The target is a plasmid stabilization protein from Bradyrhizobium.

Target sequence: MILLSRDAVEDVERLRIFLDRANPEAARRALALIWTGIERLQDFPALGMPTEDPDIRQIVLRFGASGYIVRYAILPETGNVLVTRVWHGREARV

Starting binder sequence: MKIEEADMAVIKLKGNNAVIQFYKDDESIEVEAPGVKLDEKKGIVTLPDGLKFKVTFSFSASDELKIIFARNLNKLQ

Here is the predicted structure of the unmutated complex.
């Protein structure tokens, strides 16, 4: 099961606002790709790379010239995936 | 926490079934419901118990799954 922390929900809302400024249709597609990437963690919770925090993993999702980072934990009691943060990766410089 | 105390919800709507994660501060609970009533023109989602949330945004994650982000109307500023 996939859970989002309050911080992650707020991150997704801010990300949606950011993306809507550029292109609302691209925003919808990016959010769908992010959600699809998050949903894969239900079947493959160890898919993400370790981070500096031993309890936190991350995946990087690519959309065009940009990337999105999803940080998550695997809850030991249930095996559920808790998404802790979602943010825009570094913008490619042009 | 009680559902009416929640300030935010993420609704995973698949067919006539909804799985809803409710948020208050650092707490969350997940509830399964027989669906929700979505008023797309007003941007309001009504839960089976009558609670109303304002849709902040939604998108189709797949042909069968819609994701709705919403805030409790009684908790809006």

All structures and binding effects here are computed rather than measured, so they may be mistaken.

## Mutant 1

Q: What happens when the binder takes Met8 to Lys and Phe59 to Pro?

A: Predicted affinity falls sharply. Met8, on the binder's first strand, lay against target Arg6 and Val9, while Phe59, on the sixth, covered target Leu31, Ala32 and Trp35. The mutant has no reliable placement. Lysine could repel Arg6 and proline could disrupt the strand, but their effects cannot be separated.

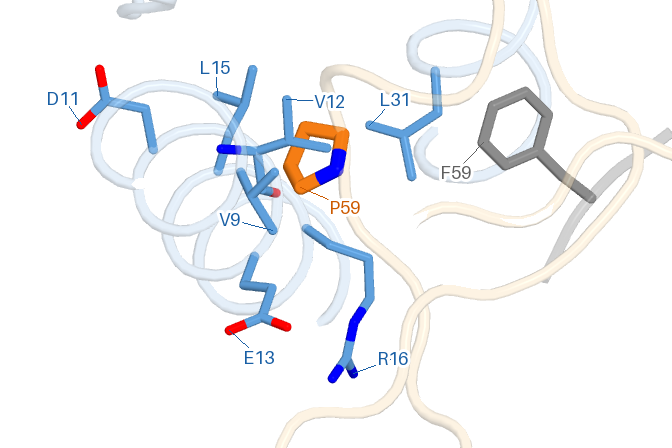
Phe59 to Pro, overlaid on the earlier design's pose near target Val12, Arg16 and Leu31, with the old side chain gray, the new orange and target residues blue. Each close-up shows one of several predicted models, with close polar atoms joined by dashes; a bond that most other predictions lack is treated as absent in the text.

## Mutant 2

Q: What does Leu65 to Ala do on the binder's seventh strand?

A: Predicted affinity holds about level. Leucine only grazed target Trp35 and Glu39, and alanine makes no lasting contact, so there was probably little to lose. The starting design remains the current lead.

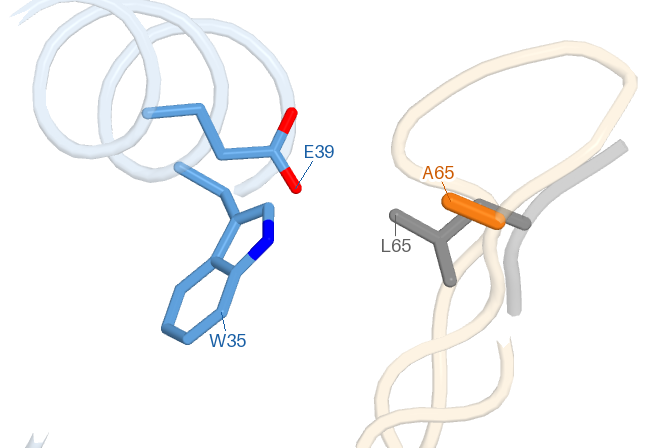
Leu65 to Ala, with target Trp35 and Glu39.

## Mutant 3

Q: How does Gln21 to Tyr fare on the binder's second strand?

A: There is a large fall in predicted affinity. Glutamine rested against target Leu3 and hydrogen-bonded to the backbone of Leu4. With tyrosine, no convincing complex emerges, perhaps because a bulky ring cannot replace an amide along the target's strand.

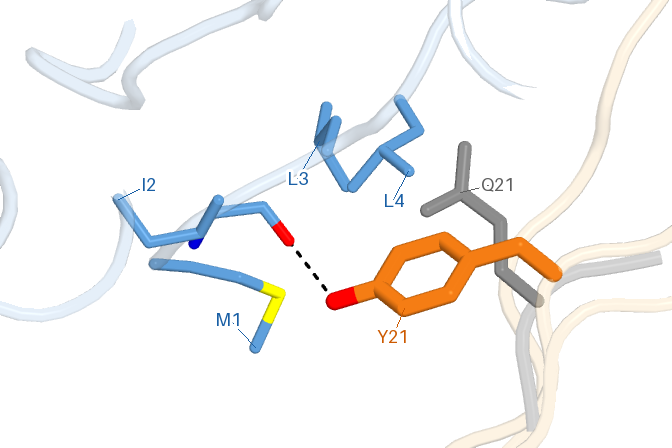
Gln21 to Tyr, with target Ile2, Leu3 and Leu4.

## Mutant 4

Q: What follows from Ile67 to Val with Phe69 to Ser, both on the binder's seventh strand?

A: Predicted affinity falls. Ile67 touched target Trp35, Phe69 covered target Val9 and Val12, and the mutant's position is uncertain. Both swaps remove nonpolar surface, a plausible cause, though neither can be singled out.

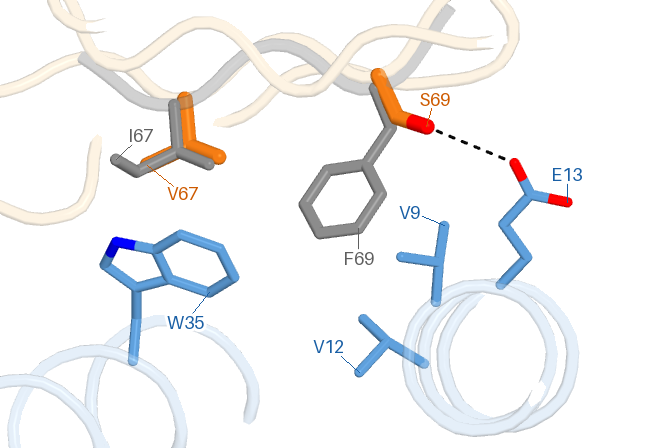
Ile67 to Val and Phe69 to Ser, with target Val9, Val12 and Trp35.

## Mutant 5

Q: What comes of Asp7 to Ala on the binder's first strand?

A: Little changes in predicted affinity. Aspartate's salt bridge with target Arg6 disappears, and alanine forms nothing in its place. Such bridges often add little because water competes for both charges. The current lead keeps Asp7.

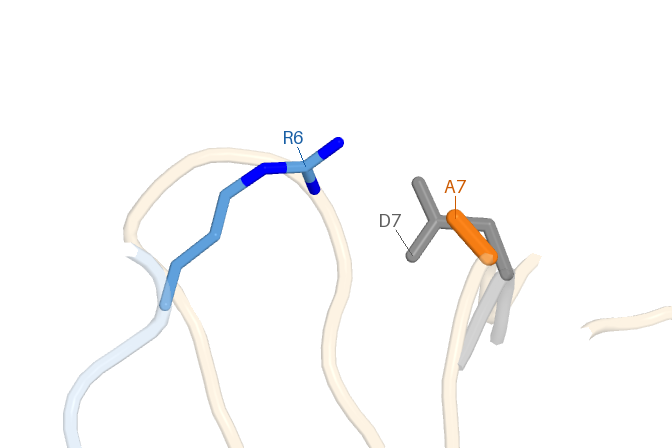
Asp7 to Ala, with target Arg6.

## Mutant 6

Q: What is the effect of Glu32 to Leu on the binder's third strand?

A: Predicted affinity rises, making this the current lead. Neither side chain keeps in touch with the target, although binder Phe69 now reaches target Trp35. The contacts offer no direct explanation; leucine may steady the binder's sheet.

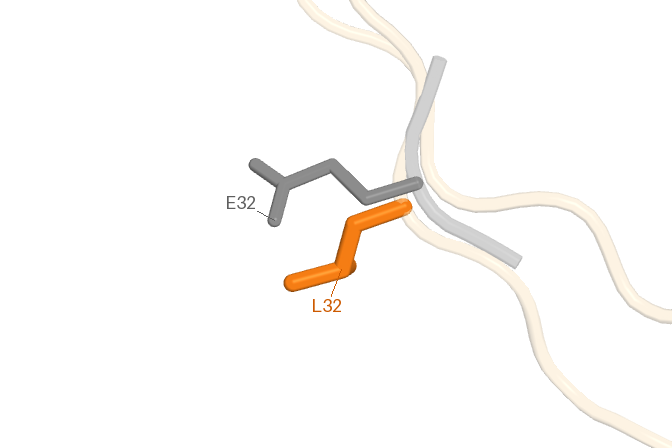
Glu32 to Leu, with no target residue near enough to draw.

## Mutant 7

Q: How does the binder respond to Phe57 to Tyr on its sixth strand?

A: Predicted affinity falls steeply. Phenylalanine sat among target Val12, Glu13, Arg16 and Leu31, whereas the mutant finds no dependable binding position. The added hydroxyl may lack room or a hydrogen-bonding partner against these helices.

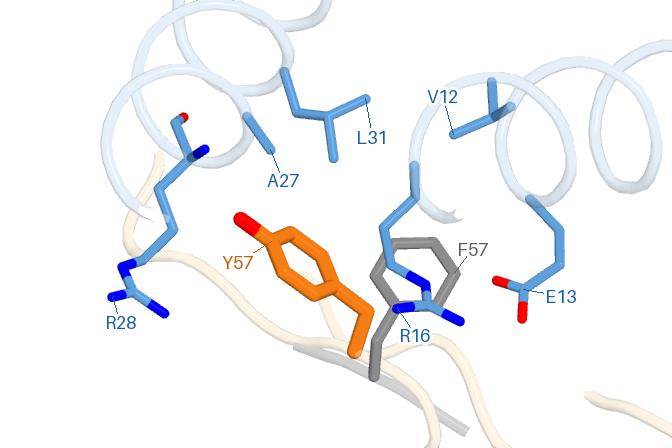
Phe57 to Tyr, with target Val12, Glu13, Arg16 and Leu31.

## Mutant 8

Q: Where does Met8 to Asn leave the binder?

A: Its predicted affinity falls a long way. Methionine lay across target Arg6 and Val9, and with asparagine the complex cannot be modelled reliably. A short polar side chain probably cannot replace that flexible, nonpolar cover.

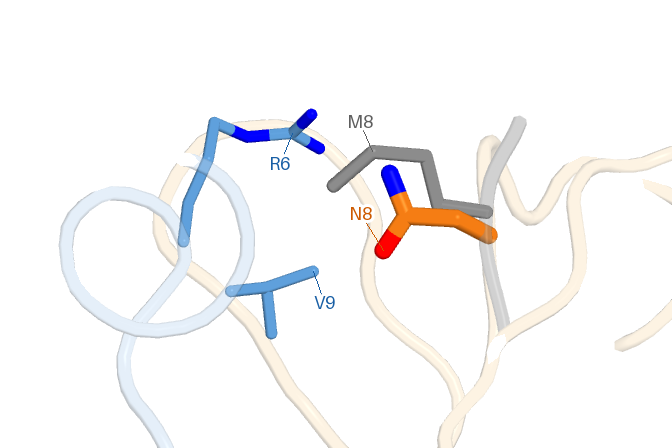
Met8 to Asn, with target Arg6 and Val9.

## Mutant 9

Q: What happens with the binder swap Leu65 to Ser?

A: Predicted affinity rises, and Ser65 joins Leu32 in the current lead. Leucine's faint contacts with target Trp35 and Glu39 vanish, and serine makes no stable ones. Binder Lys12 leaves target Trp35 and the Ile2 backbone to form a salt bridge with Glu39. Binder Ala61 also leaves Trp35, and Asp63 comes near the like-charged Glu39.

The new bridge may outweigh these costs. Since alanine was neutral in the starting design, smaller size alone seems an insufficient explanation.

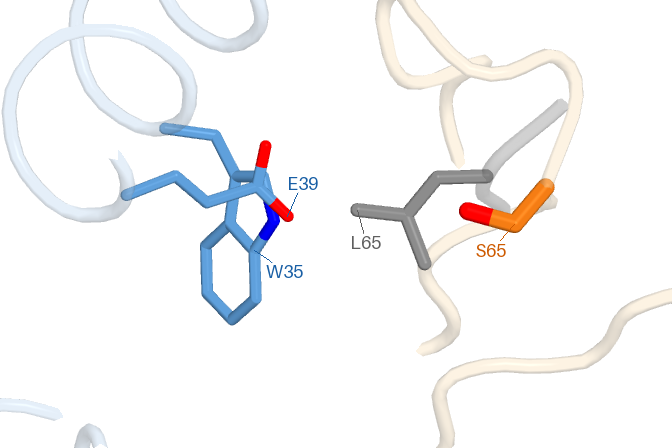
Leu65 to Ser, with target Trp35 and Glu39.

## Mutant 10

Q: What do Ser28 to Val and Glu30 to Pro do on the binder's third strand?

A: The pair brings a rise in predicted affinity, and both enter the current lead. Valine brushes target Leu4, where serine had no regular contact. Proline keeps glutamate's contact with target Met1 and adds Leu3, while binder Val10 gains target Trp35. Nonpolar side chains plausibly suit this hydrophobic stretch, but the credit cannot be divided.

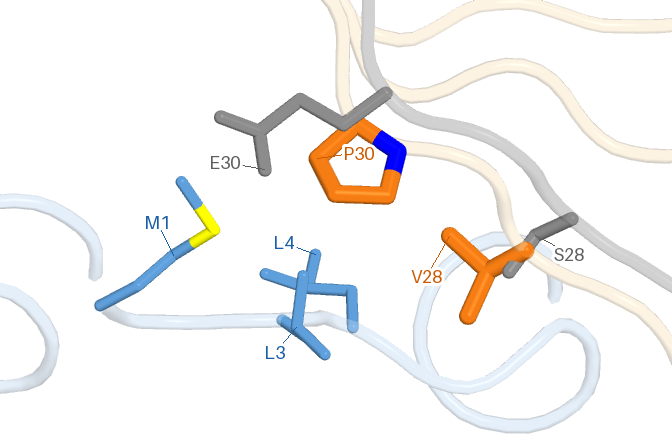
Ser28 to Val and Glu30 to Pro, with target Met1, Leu3 and Leu4.

## Mutant 11

Q: How does the binder fare with Met8 to Trp and Phe59 to Met?

A: Predicted affinity falls heavily. Met8 met target Arg6 and Val9, and Phe59 met Leu31, Ala32 and Trp35; the mutant has no trustworthy pose. Both replacements are hydrophobic, so shape may matter at one or both sites.

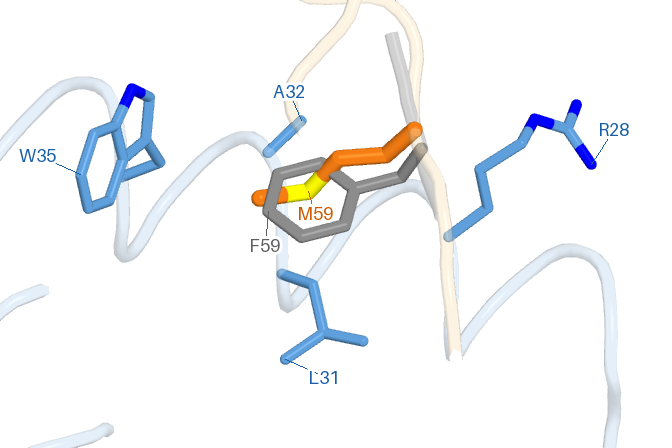
Phe59 to Met, with target Leu31, Ala32 and Trp35.

## Mutant 12

Q: What does the binder swap Phe59 to Gln do alone?

A: The fall in predicted affinity is large. Glutamine retains target Ala32 but loses Leu31 and Trp35. Binder Val10 and Tyr23 come away from target Val9, and Val10 from Trp35 too. New hydrogen bonds, from binder Thr56 to target Glu13 and binder Ser62 to target Glu39, do not compensate. This patch appears to need a broad nonpolar ring.

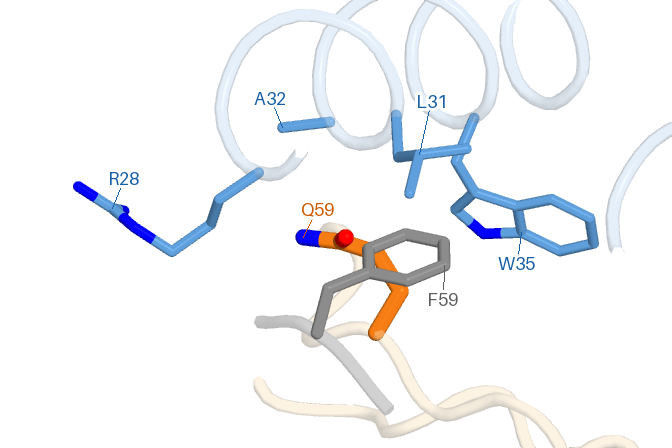
Phe59 to Gln, with target Leu31, Ala32 and Trp35.

## Mutant 13

Q: What results from Ile67 to Tyr in the binder?

A: Predicted affinity falls. Tyrosine keeps isoleucine's contact with target Trp35 and adds a hydrogen bond to Glu39, and binder Phe69 also touches Trp35. However, binder Val10, Phe57 and Phe59 lose target Trp35, Leu31 and Ala32, respectively. The larger ring may push neighboring contacts apart.

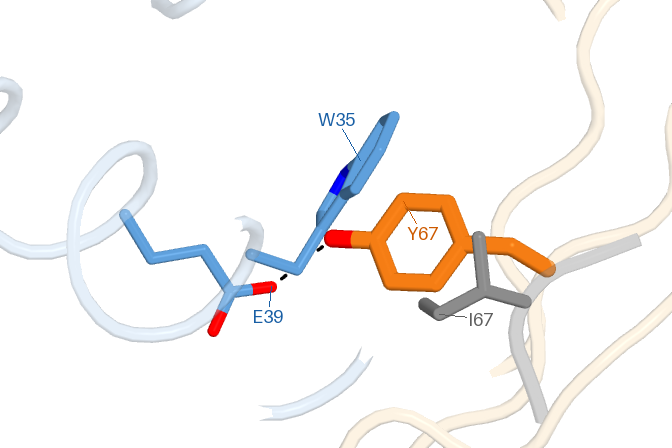
Ile67 to Tyr, with target Trp35 and Glu39.

## Mutant 14

Q: What if the binder takes Phe57 to Pro and Phe59 to Pro?

A: Predicted affinity falls far below the current lead's. The rings spanned two target helices, from Val12 and Arg16 across to Leu31 and Trp35, and the mutant cannot be placed with any certainty. Prolines likely both remove this cover and distort the strand.

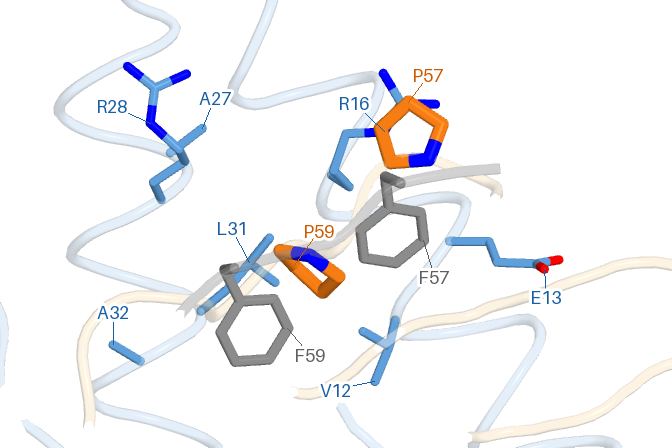
Phe57 to Pro and Phe59 to Pro, overlaid on the earlier design's pose near target Val12, Arg16, Leu31 and Ala32.

## Mutant 15

Q: What is the outcome of the binder swaps Gln21 to Arg and Pro30 to Leu?

A: Together they make predicted affinity fall. In the current lead, Gln21 hydrogen-bonds to the backbone of target Ile2 and Leu4 and touches Leu3; arginine keeps only the Ile2 bond. Leucine preserves proline's contacts with target Met1 and Leu3, and binder Ser62 gains a hydrogen bond to target Thr36. The contacts point toward position 21, without isolating it.

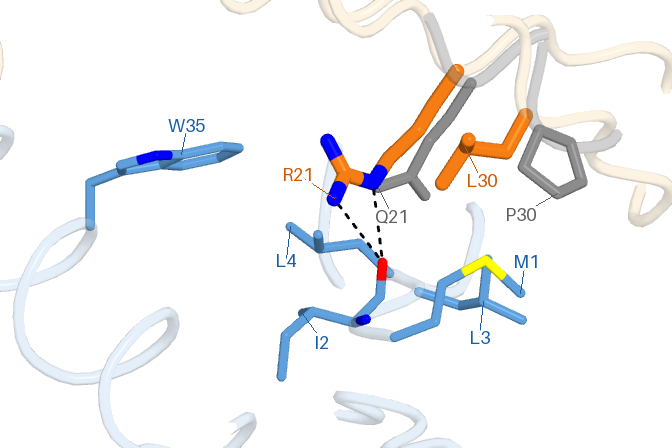
Gln21 to Arg and Pro30 to Leu, with target Met1, Ile2, Leu3 and Leu4.

## Mutant 16

Q: How does the binder do with Gln21 to Lys?

A: Predicted affinity falls drastically. Glutamine held the backbone of target Ile2 and Leu4, while lysine yields no credible arrangement. An amide can both donate and accept hydrogen bonds, but lysine and arginine only donate. Along with the tyrosine result, this suggests that glutamine's chemistry and reach both matter.

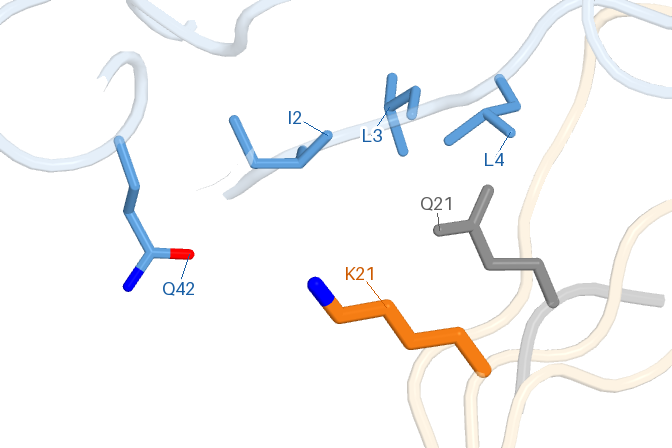
Gln21 to Lys, with target Ile2, Leu3 and Leu4.

## Mutant 17

Q: What does Lys12 to Phe do on the binder's first strand?

A: A steep fall in predicted affinity follows. Phenylalanine trades the salt bridge with target Glu39 for contacts with Leu4 and Trp35, and binder Ala61 regains Trp35. As in mutant 13, binder Val10, Phe57 and Phe59 each lose a contact. Both the missing charge and crowding around Trp35 may contribute.

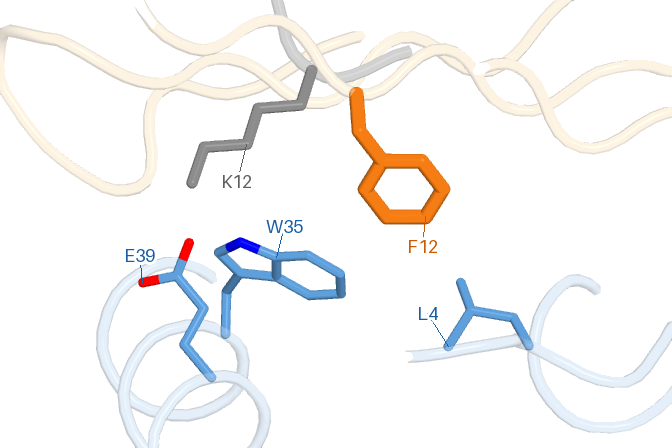
Lys12 to Phe, with target Leu4, Trp35 and Glu39.

## The final design

The best design overall is mutant 10, carrying Ser28 to Val, Glu30 to Pro, Glu32 to Leu and Leu65 to Ser. Its predicted affinity is far above the starting design's, and its interface is modelled with confidence.

Final binder sequence: MKIEEADMAVIKLKGNNAVIQFYKDDEVIPVLAPGVKLDEKKGIVTLPDGLKFKVTFSFSASDESKIIFARNLNKLQ

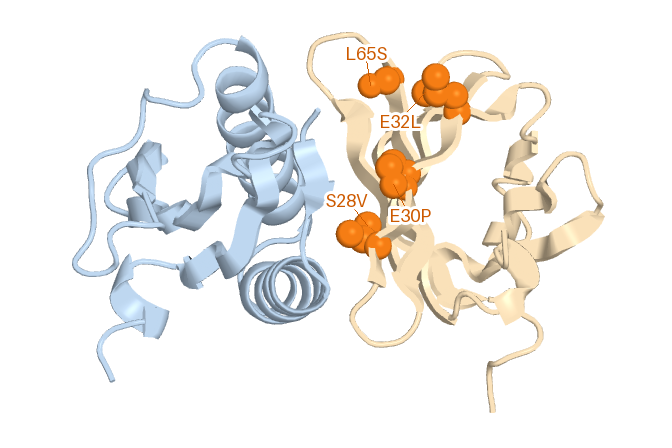
The final complex, with the target pale blue, the binder pale orange and side chains that differ from the start as orange spheres.

## What this target wants

Against the target's helices, the predictions favor closely fitted nonpolar side chains: binder Phe57 by target Val12 and Leu31, Phe59 by Leu31, Ala32 and Trp35, and Met8 by Arg6 and Val9. Binder Ile67 at Trp35 and Phe69 at Val9 and Val12 extend this surface, though Phe69 was never changed alone.

Along the target's first strand, they favor binder Gln21 for backbone hydrogen bonds, beside the untested Tyr23, with Val28 and Pro30 as a nonpolar pair. They also favor Lys12 facing target Glu39, and Ser65 and Leu32, whose benefits seem indirect. The salt bridge from binder Asp7 looks dispensable.

The predictions argue against polar groups at binder positions 8, 57 and 59, prolines in the sixth strand, replacing Gln21, and aromatic rings at 12 or 67, where new contacts come at the expense of existing ones.